Designing a minibinder for an alkaline-shock protein

A tyrosine sits in a short loop between a strand and a helix of our target, an alkaline-shock protein from Bacillota. We approach this surface with a 64-residue minibinder built from two helices. Every structure and every effect on binding here comes from computation, with nothing measured.

The target: MAQEIHSDLGTINITEQVIATICGVAAMECYGLVGMAPRNVGEGLTDLLRRENYERGVDIQFHEDSISVQLYIVVEYGVKISEVARIVQERVKYAIENTLGLKVNRINVRVQGVRVTQPGRR

The starting binder: MSEREWLIENLIENFRQAIKIIRKFLEKAKENGEDAEKYERYLRYLEEEFEESLKEFPELRKKQ

Here is the predicted structure of the unmutated complex.
Amino acid sequence: MAQEIHSDLGTINITEQVIATICGVAAMECYGLVGMAPRNVGEGLTDLLRRENYERGVDIQFHEDSISVQLYIVVEYGVKISEVARIVQERVKYAIENTLGLKVNRINVRVQGVRVTQPGRR
Amino acid sequence: MSEREWLIENLIENFRQAIKIIRKFLEKAKENGEDAEKYERYLRYLEEEFEESLKEFPELRKKQ
Repeated sequence: MAQEIHSDLGTINITEQVIATICGVAAMECYGLVGMAPRNVGEGLTDLLRRENYERGVDIQFHEDSISVQLYIVVEYGVKISEVARIVQERVKYAIENTLGLKVNRINVRVQGVRVTQPGRR
Repeated sequence: MSEREWLIENLIENFRQAIKIIRKFLEKAKENGEDAEKYERYLRYLEEEFEESLKEFPELRKKQ
């Protein structure tokens, strides 16, 4: 689904998938994340998305001059949820605004799974 | 629509999801006779973190 977005850099015809991939890559740079999860996956037992498929874990909504993003993440056991969510929001917002030149309306982070250490298994 | 309201709702949902997920792991560990202590500890930690968030956003108590 291609969208035209007006920004300080002019009109850009950017696909939703490109934006979602950039968001997923930025999120994965944050401490406490194990990976991205696909939308509509059951809680607690989550197949992690490979890097080339990060867009399946990101929803983009376009507004007239901004975008809203929802990310589905899997976090590491023991993390502080409020800190991880805040860091992901900040990192993704930065990537959108500074790399893509788009305005951010909202960054929503959804914890879809938690990765726990398995006893005696590898 | 407000940024504050959106932030509050996002945080509540993330706590609910994390607690729900860890409760499932706890129940499964108990069924299998496995060590459940780490899950109980993390649940307590999450509940405490949620309570701290409620202090910062008092309106959360009214929405429940």

This binder has no reliably modelled position on the target. We compare each variant with the template, meaning the best design so far. Swaps are always in the binder.

1. Lys38Glu+Glu49Arg is predicted to impair binding. These swaps reverse two charges on the second helix, but neither template nor variant docks convincingly, so contacts cannot tell us why. We keep the starting design.

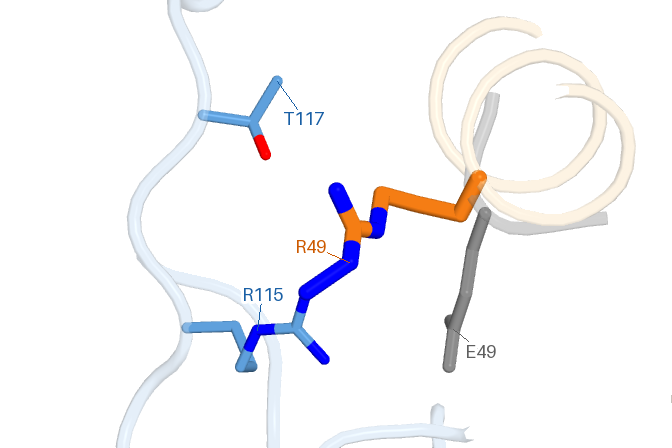
Glu49Arg near target Arg115 and Thr117, with the old binder overlaid on the new pose; in close-ups the old side chain is gray, the new one orange and the target blue. Dashes in these pictures mark polar contacts in a single prediction; the text follows the consensus of the predictions, so the two can differ.

2. Trp6Glu leaves predicted binding about the same. A large aromatic on the first helix becomes an acid, yet the binder's placement remains uncertain, and the template stands.

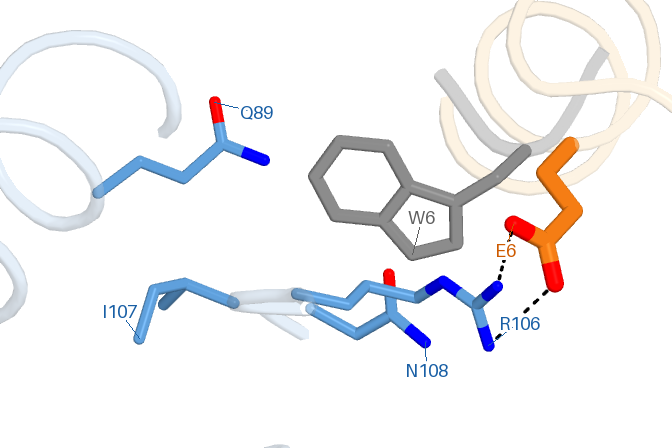
Trp6Glu with target Gln89, Arg106, Ile107 and Asn108.

3. Leu7Tyr+Gln17Thr is predicted to improve binding. We now have a credible complex, although these two first-helix residues hardly explain it: Tyr7 finds no consistent partner, and Thr17 only grazes the target's Val111 and Gln112. The pair becomes our template.

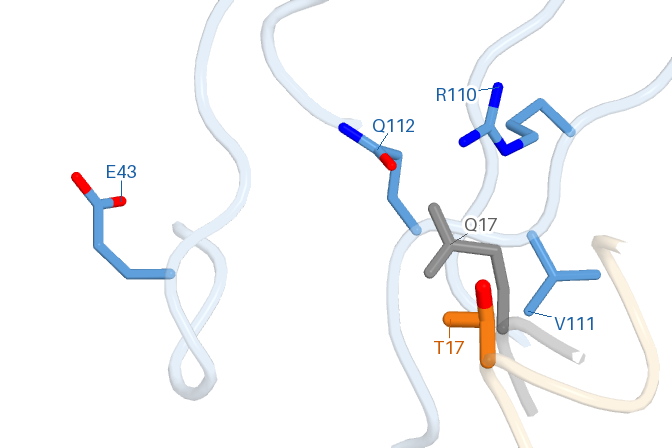
Gln17Thr with target Glu43, Arg110, Val111 and Gln112.

4. Asn10Val is expected to make little difference to affinity. The binder's asparagine hydrogen-bonds to the backbone of Val109, in a target strand. Valine cannot do that with its side chain, and rests against target Asn108 and Arg110 instead. Perhaps the packing offsets the lost bond. Asn10 stays.

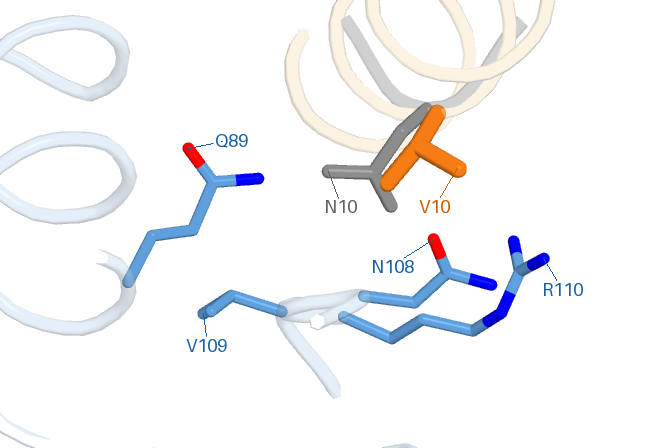
Asn10Val with target Asn108, Val109 and Arg110.

5. Tyr42Glu+Glu52Asp is predicted to bind worse. On the second helix, Tyr42 lies against the target's loop tyrosine, Tyr77, and its neighbor Gly78, and hydrogen-bonds to the backbone of Gly78 and Val79. Binder Glu52 forms a salt bridge with target Lys80. With the ring gone and the acid shortened, the docking becomes unreliable. Either swap could be responsible, and we keep neither.

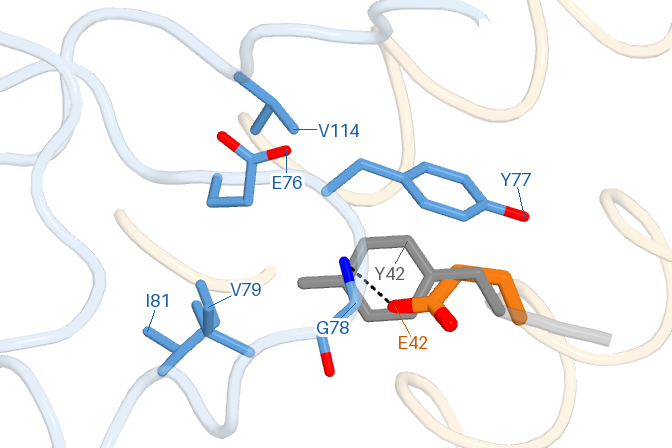
Tyr42Glu with target Tyr77, Gly78 and Val79.

6. Phe25Leu+Glu49Ser is expected to reduce affinity sharply. Phe25, on the first helix, covers target Val116. Binder Glu49 lies along target Lys80 and Ile81, hydrogen-bonding to the backbone of Ile81 and Ser82 and to the serine's side chain. This is where a target helix begins, and the free backbone NH groups at such places typically welcome an acid. The variant has no dependable pose, possibly because serine is short and neutral, though the lost ring may matter too. The template is unchanged.

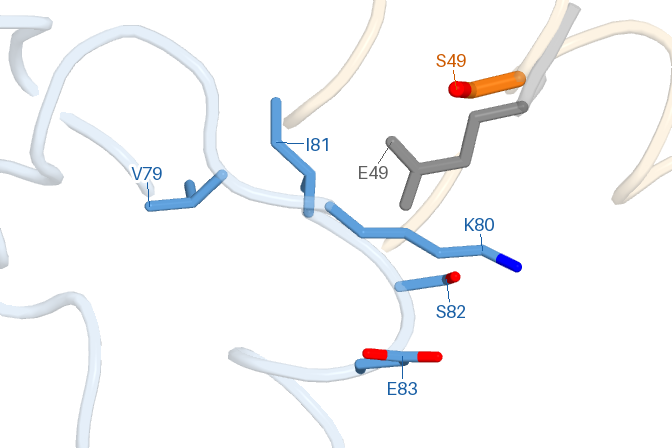
Glu49Ser with target Lys80, Ile81 and Ser82.

7. Tyr45Phe+Glu49Thr underperforms badly in silico. Tyr45, on the second helix, leans on target Lys80, and phenylalanine removes only its hydroxyl. Threonine takes away the acid facing target Ile81 and Ser82. Again the complex is poorly defined. I suspect the missing acid, but the swaps come together, and we discard both.

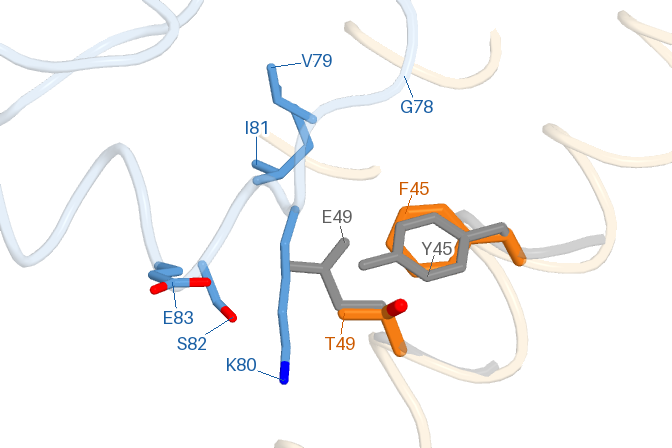
Tyr45Phe+Glu49Thr overlaid on the template's pose, with target Lys80, Ile81 and Ser82.

8. Tyr45Asn+Leu46Asn is expected to hurt binding. Asn45 loses the tyrosine's hold on target Lys80, while Asn46, like the leucine, just brushes Ile81. The binder gains contacts with target Tyr77 and Val114, but its Trp6, Ala18 and Ile22 lose theirs with Asn108, Ile81 and Val114, respectively. Asparagine offers little nonpolar surface and is a poor helix former, either of which might contribute. We stay with the template.

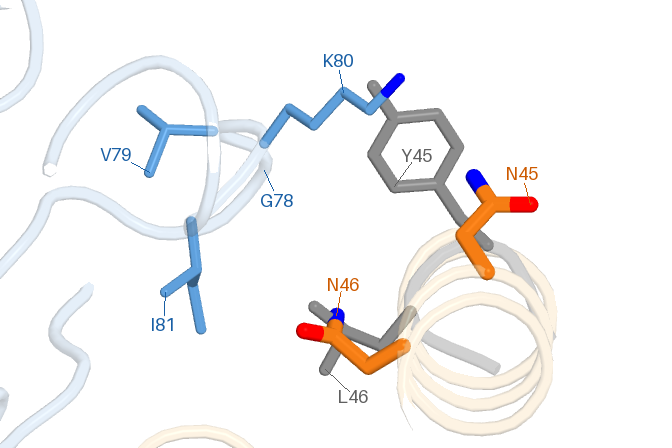
Tyr45Asn+Leu46Asn with target Lys80 and Ile81.

9. Met1Glu+Tyr42Phe is predicted to impair binding severely. The binder's terminal methionine has only a glancing contact with target Arg106. Phenylalanine keeps the ring at position 42 but lacks the hydroxyl that can bond to the backbone of target Gly78 and Val79. No trustworthy pose remains. The hydroxyl is the likelier cause, although this pair cannot prove it, and both swaps are dropped.

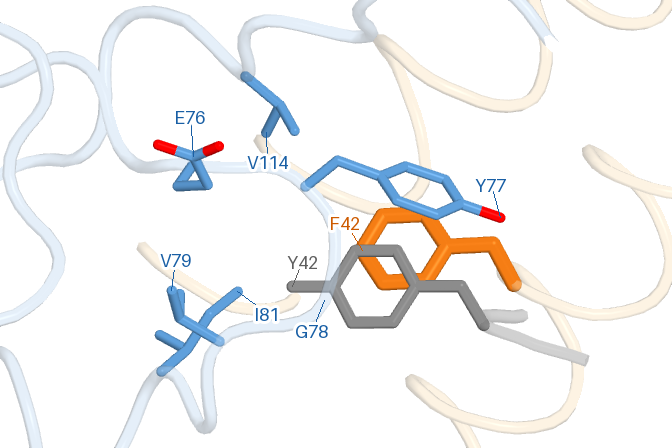
Tyr42Phe with target Tyr77, Gly78 and Val79.

10. Ala18Ile+Lys20Arg is expected to enhance affinity greatly. Both sit on the first helix. Where alanine touches target Ile81, the larger isoleucine meets Val114. Where lysine has no lasting partner, arginine forms a salt bridge with target Glu43. Elsewhere, binder Glu3 reaches target Lys93, binder Trp6 trades Asn108 for Gln89 and Ile107, and binder Asn10 loses its bond to Val109. Nonpolar packing and the new charge pair may both help, and we carry both swaps forward.

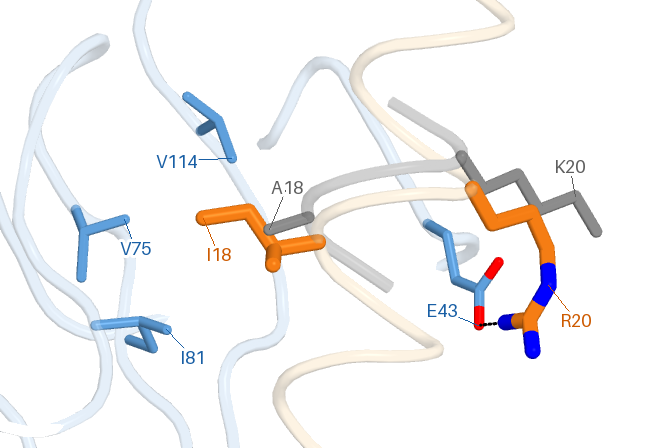
Ala18Ile+Lys20Arg with target Glu43, Ile81 and Val114.

11. Trp6Glu+Asn14Ser outperforms the template in silico. The tryptophan lies against target Gln89, Arg106 and Ile107, whereas glutamate forms a salt bridge with Arg106 and a hydrogen bond to Asn108. Farther along the first helix, Ser14 keeps the asparagine's packing and backbone bond at target Val111 but gives up the bond to Val109.
The binder shifts: its Glu3 moves from Lys93 to Arg106, its Asn10 engages Gln70 and Val109, and its Tyr7 leaves Ser82 and Arg86. Remember that Trp6Glu alone is neutral in the starting design, so any benefit may depend on an established pose or on Ser14. Both join the template.

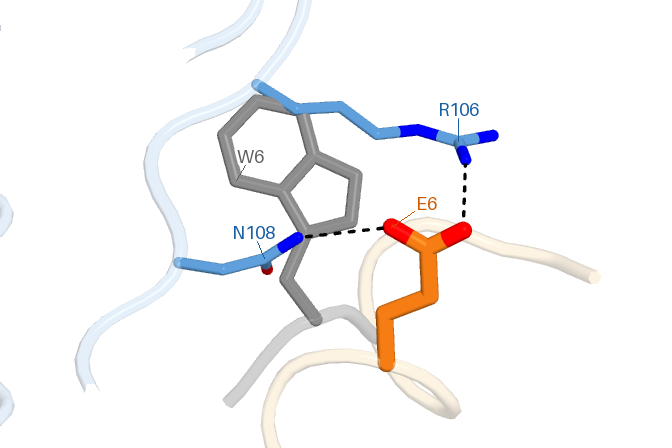
Trp6Glu with target Arg106 and Asn108, the old binder overlaid on the new pose.

12. Glu49Asp is predicted to bind better. Aspartate keeps the hydrogen bonds to the backbone of target Ile81 and Ser82 and to the serine's side chain. It still touches Lys80, though it no longer packs against Ile81, and binder Glu52 regains its salt bridge with Lys80. The shorter acid plausibly caps the target helix with less flexibility to lose. We adopt it.

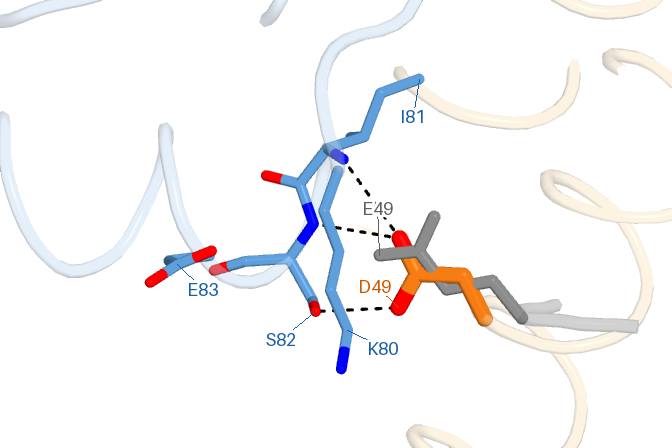
Glu49Asp with target Lys80, Ile81 and Ser82.

13. Phe25Ser+Asp49Phe is expected to hurt binding a great deal. Serine removes the ring over target Val116, and phenylalanine cannot replace the aspartate's hydrogen bonds to Ile81 and Ser82. The binder no longer settles convincingly. Both swaps look chemically mismatched, so we cannot divide the blame, and the template stands.

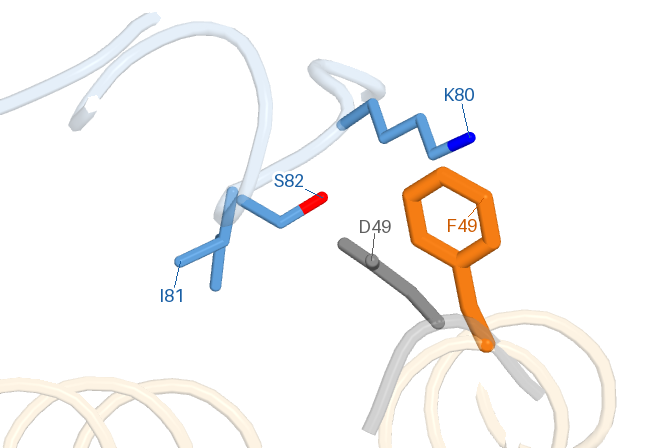
Asp49Phe overlaid on the template's pose, with target Lys80, Ile81 and Ser82.

14. Phe15Leu is expected to help binding. Both side chains reach from the first helix to target Ile81, so the smaller leucine may simply fit more comfortably. Binder Tyr7 gains a hydrogen bond to the backbone of Arg86, and binder Glu6 and Asn10 now press against Asn108. Meanwhile, Glu6 loses its hydrogen bond there, Asn10 leaves Val109, and binder Leu46 leaves Ile81. These exchanges offer no clear explanation, but Leu15 enters the template.

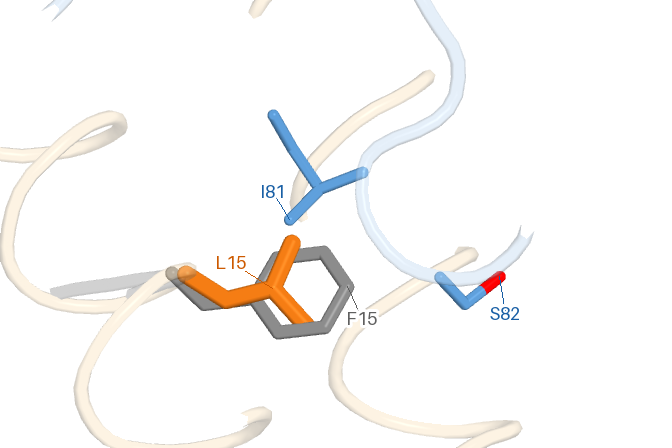
Phe15Leu with target Ile81 and Ser82.

15. Thr17His+Tyr39Lys performs about level with the template in silico. Histidine keeps the threonine's contact with target Gln112 and adds a bond to its backbone. On the second helix, Tyr39 lies against target Tyr77 and Val116, while lysine only skims Tyr77. Binder Glu6 and Tyr7 gain hydrogen bonds with Asn108, but binder Ile18 and Ile21 leave Val114, and binder Lys38 loses its backbone bond with Tyr77. Gains and losses may cancel, and we keep the template.

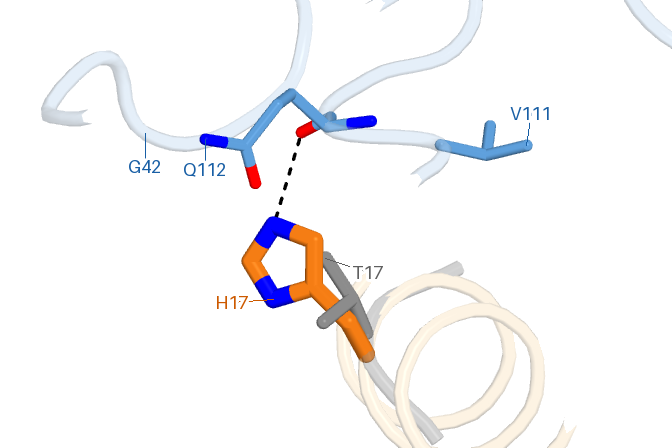
Thr17His with target Val111 and Gln112.

16. Tyr42Ser is predicted to bind far worse. The tyrosine spans target Tyr77, Gly78 and Val79 and hydrogen-bonds to the Val79 backbone. With serine, the pose becomes uncertain, and this time a single swap is responsible. Serine offers a hydroxyl without the ring, and phenylalanine offers the reverse, which suggests this loop needs both. Tyr42 stays.

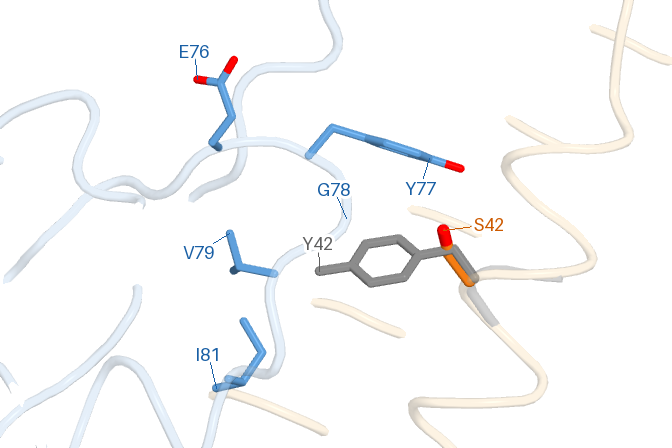
Tyr42Ser overlaid on the template's pose, with target Tyr77, Gly78 and Val79.

Our best design is therefore variant 14, which carries Trp6Glu+Leu7Tyr+Asn14Ser+Phe15Leu+Gln17Thr+Ala18Ile+Lys20Arg+Glu49Asp. It is predicted to bind far better than the start, with a confidently modelled interface.

Its sequence: MSEREEYIENLIESLRTIIRIIRKFLEKAKENGEDAEKYERYLRYLEEDFEESLKEFPELRKKQ

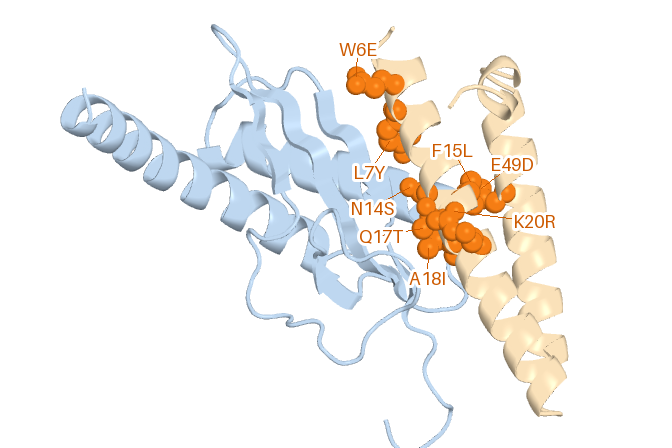
The final complex, with the target pale blue, the binder pale orange and side chains that differ from the start as orange spheres.

So what does this target want? The predictions favor a tyrosine at binder position 42, against the target's Tyr77–Val79 loop, and an acid at 49, preferably aspartate, capping the helix at Ile81 and Ser82. Beside them, binder Tyr45 and Glu52 hold target Lys80.

Along the binder's first helix, the models favor nonpolar side chains against nonpolar ones: Leu15 at target Ile81, Ile18 and Ile21 at Val114, and Phe25 at Val116. Polar residues complete the interface, with binder Ser14 bonding to the Val111 backbone, Glu6 pairing with Arg106 and Arg20 with Glu43. Most of these are untested as single swaps. Positions 10 and 17 appear more forgiving.

The predictions argue against replacing Tyr42, removing the acid at 49, shrinking Phe25 or putting asparagines at 45 and 46. Only the first warning has a single swap behind it, while the others rest on paired changes.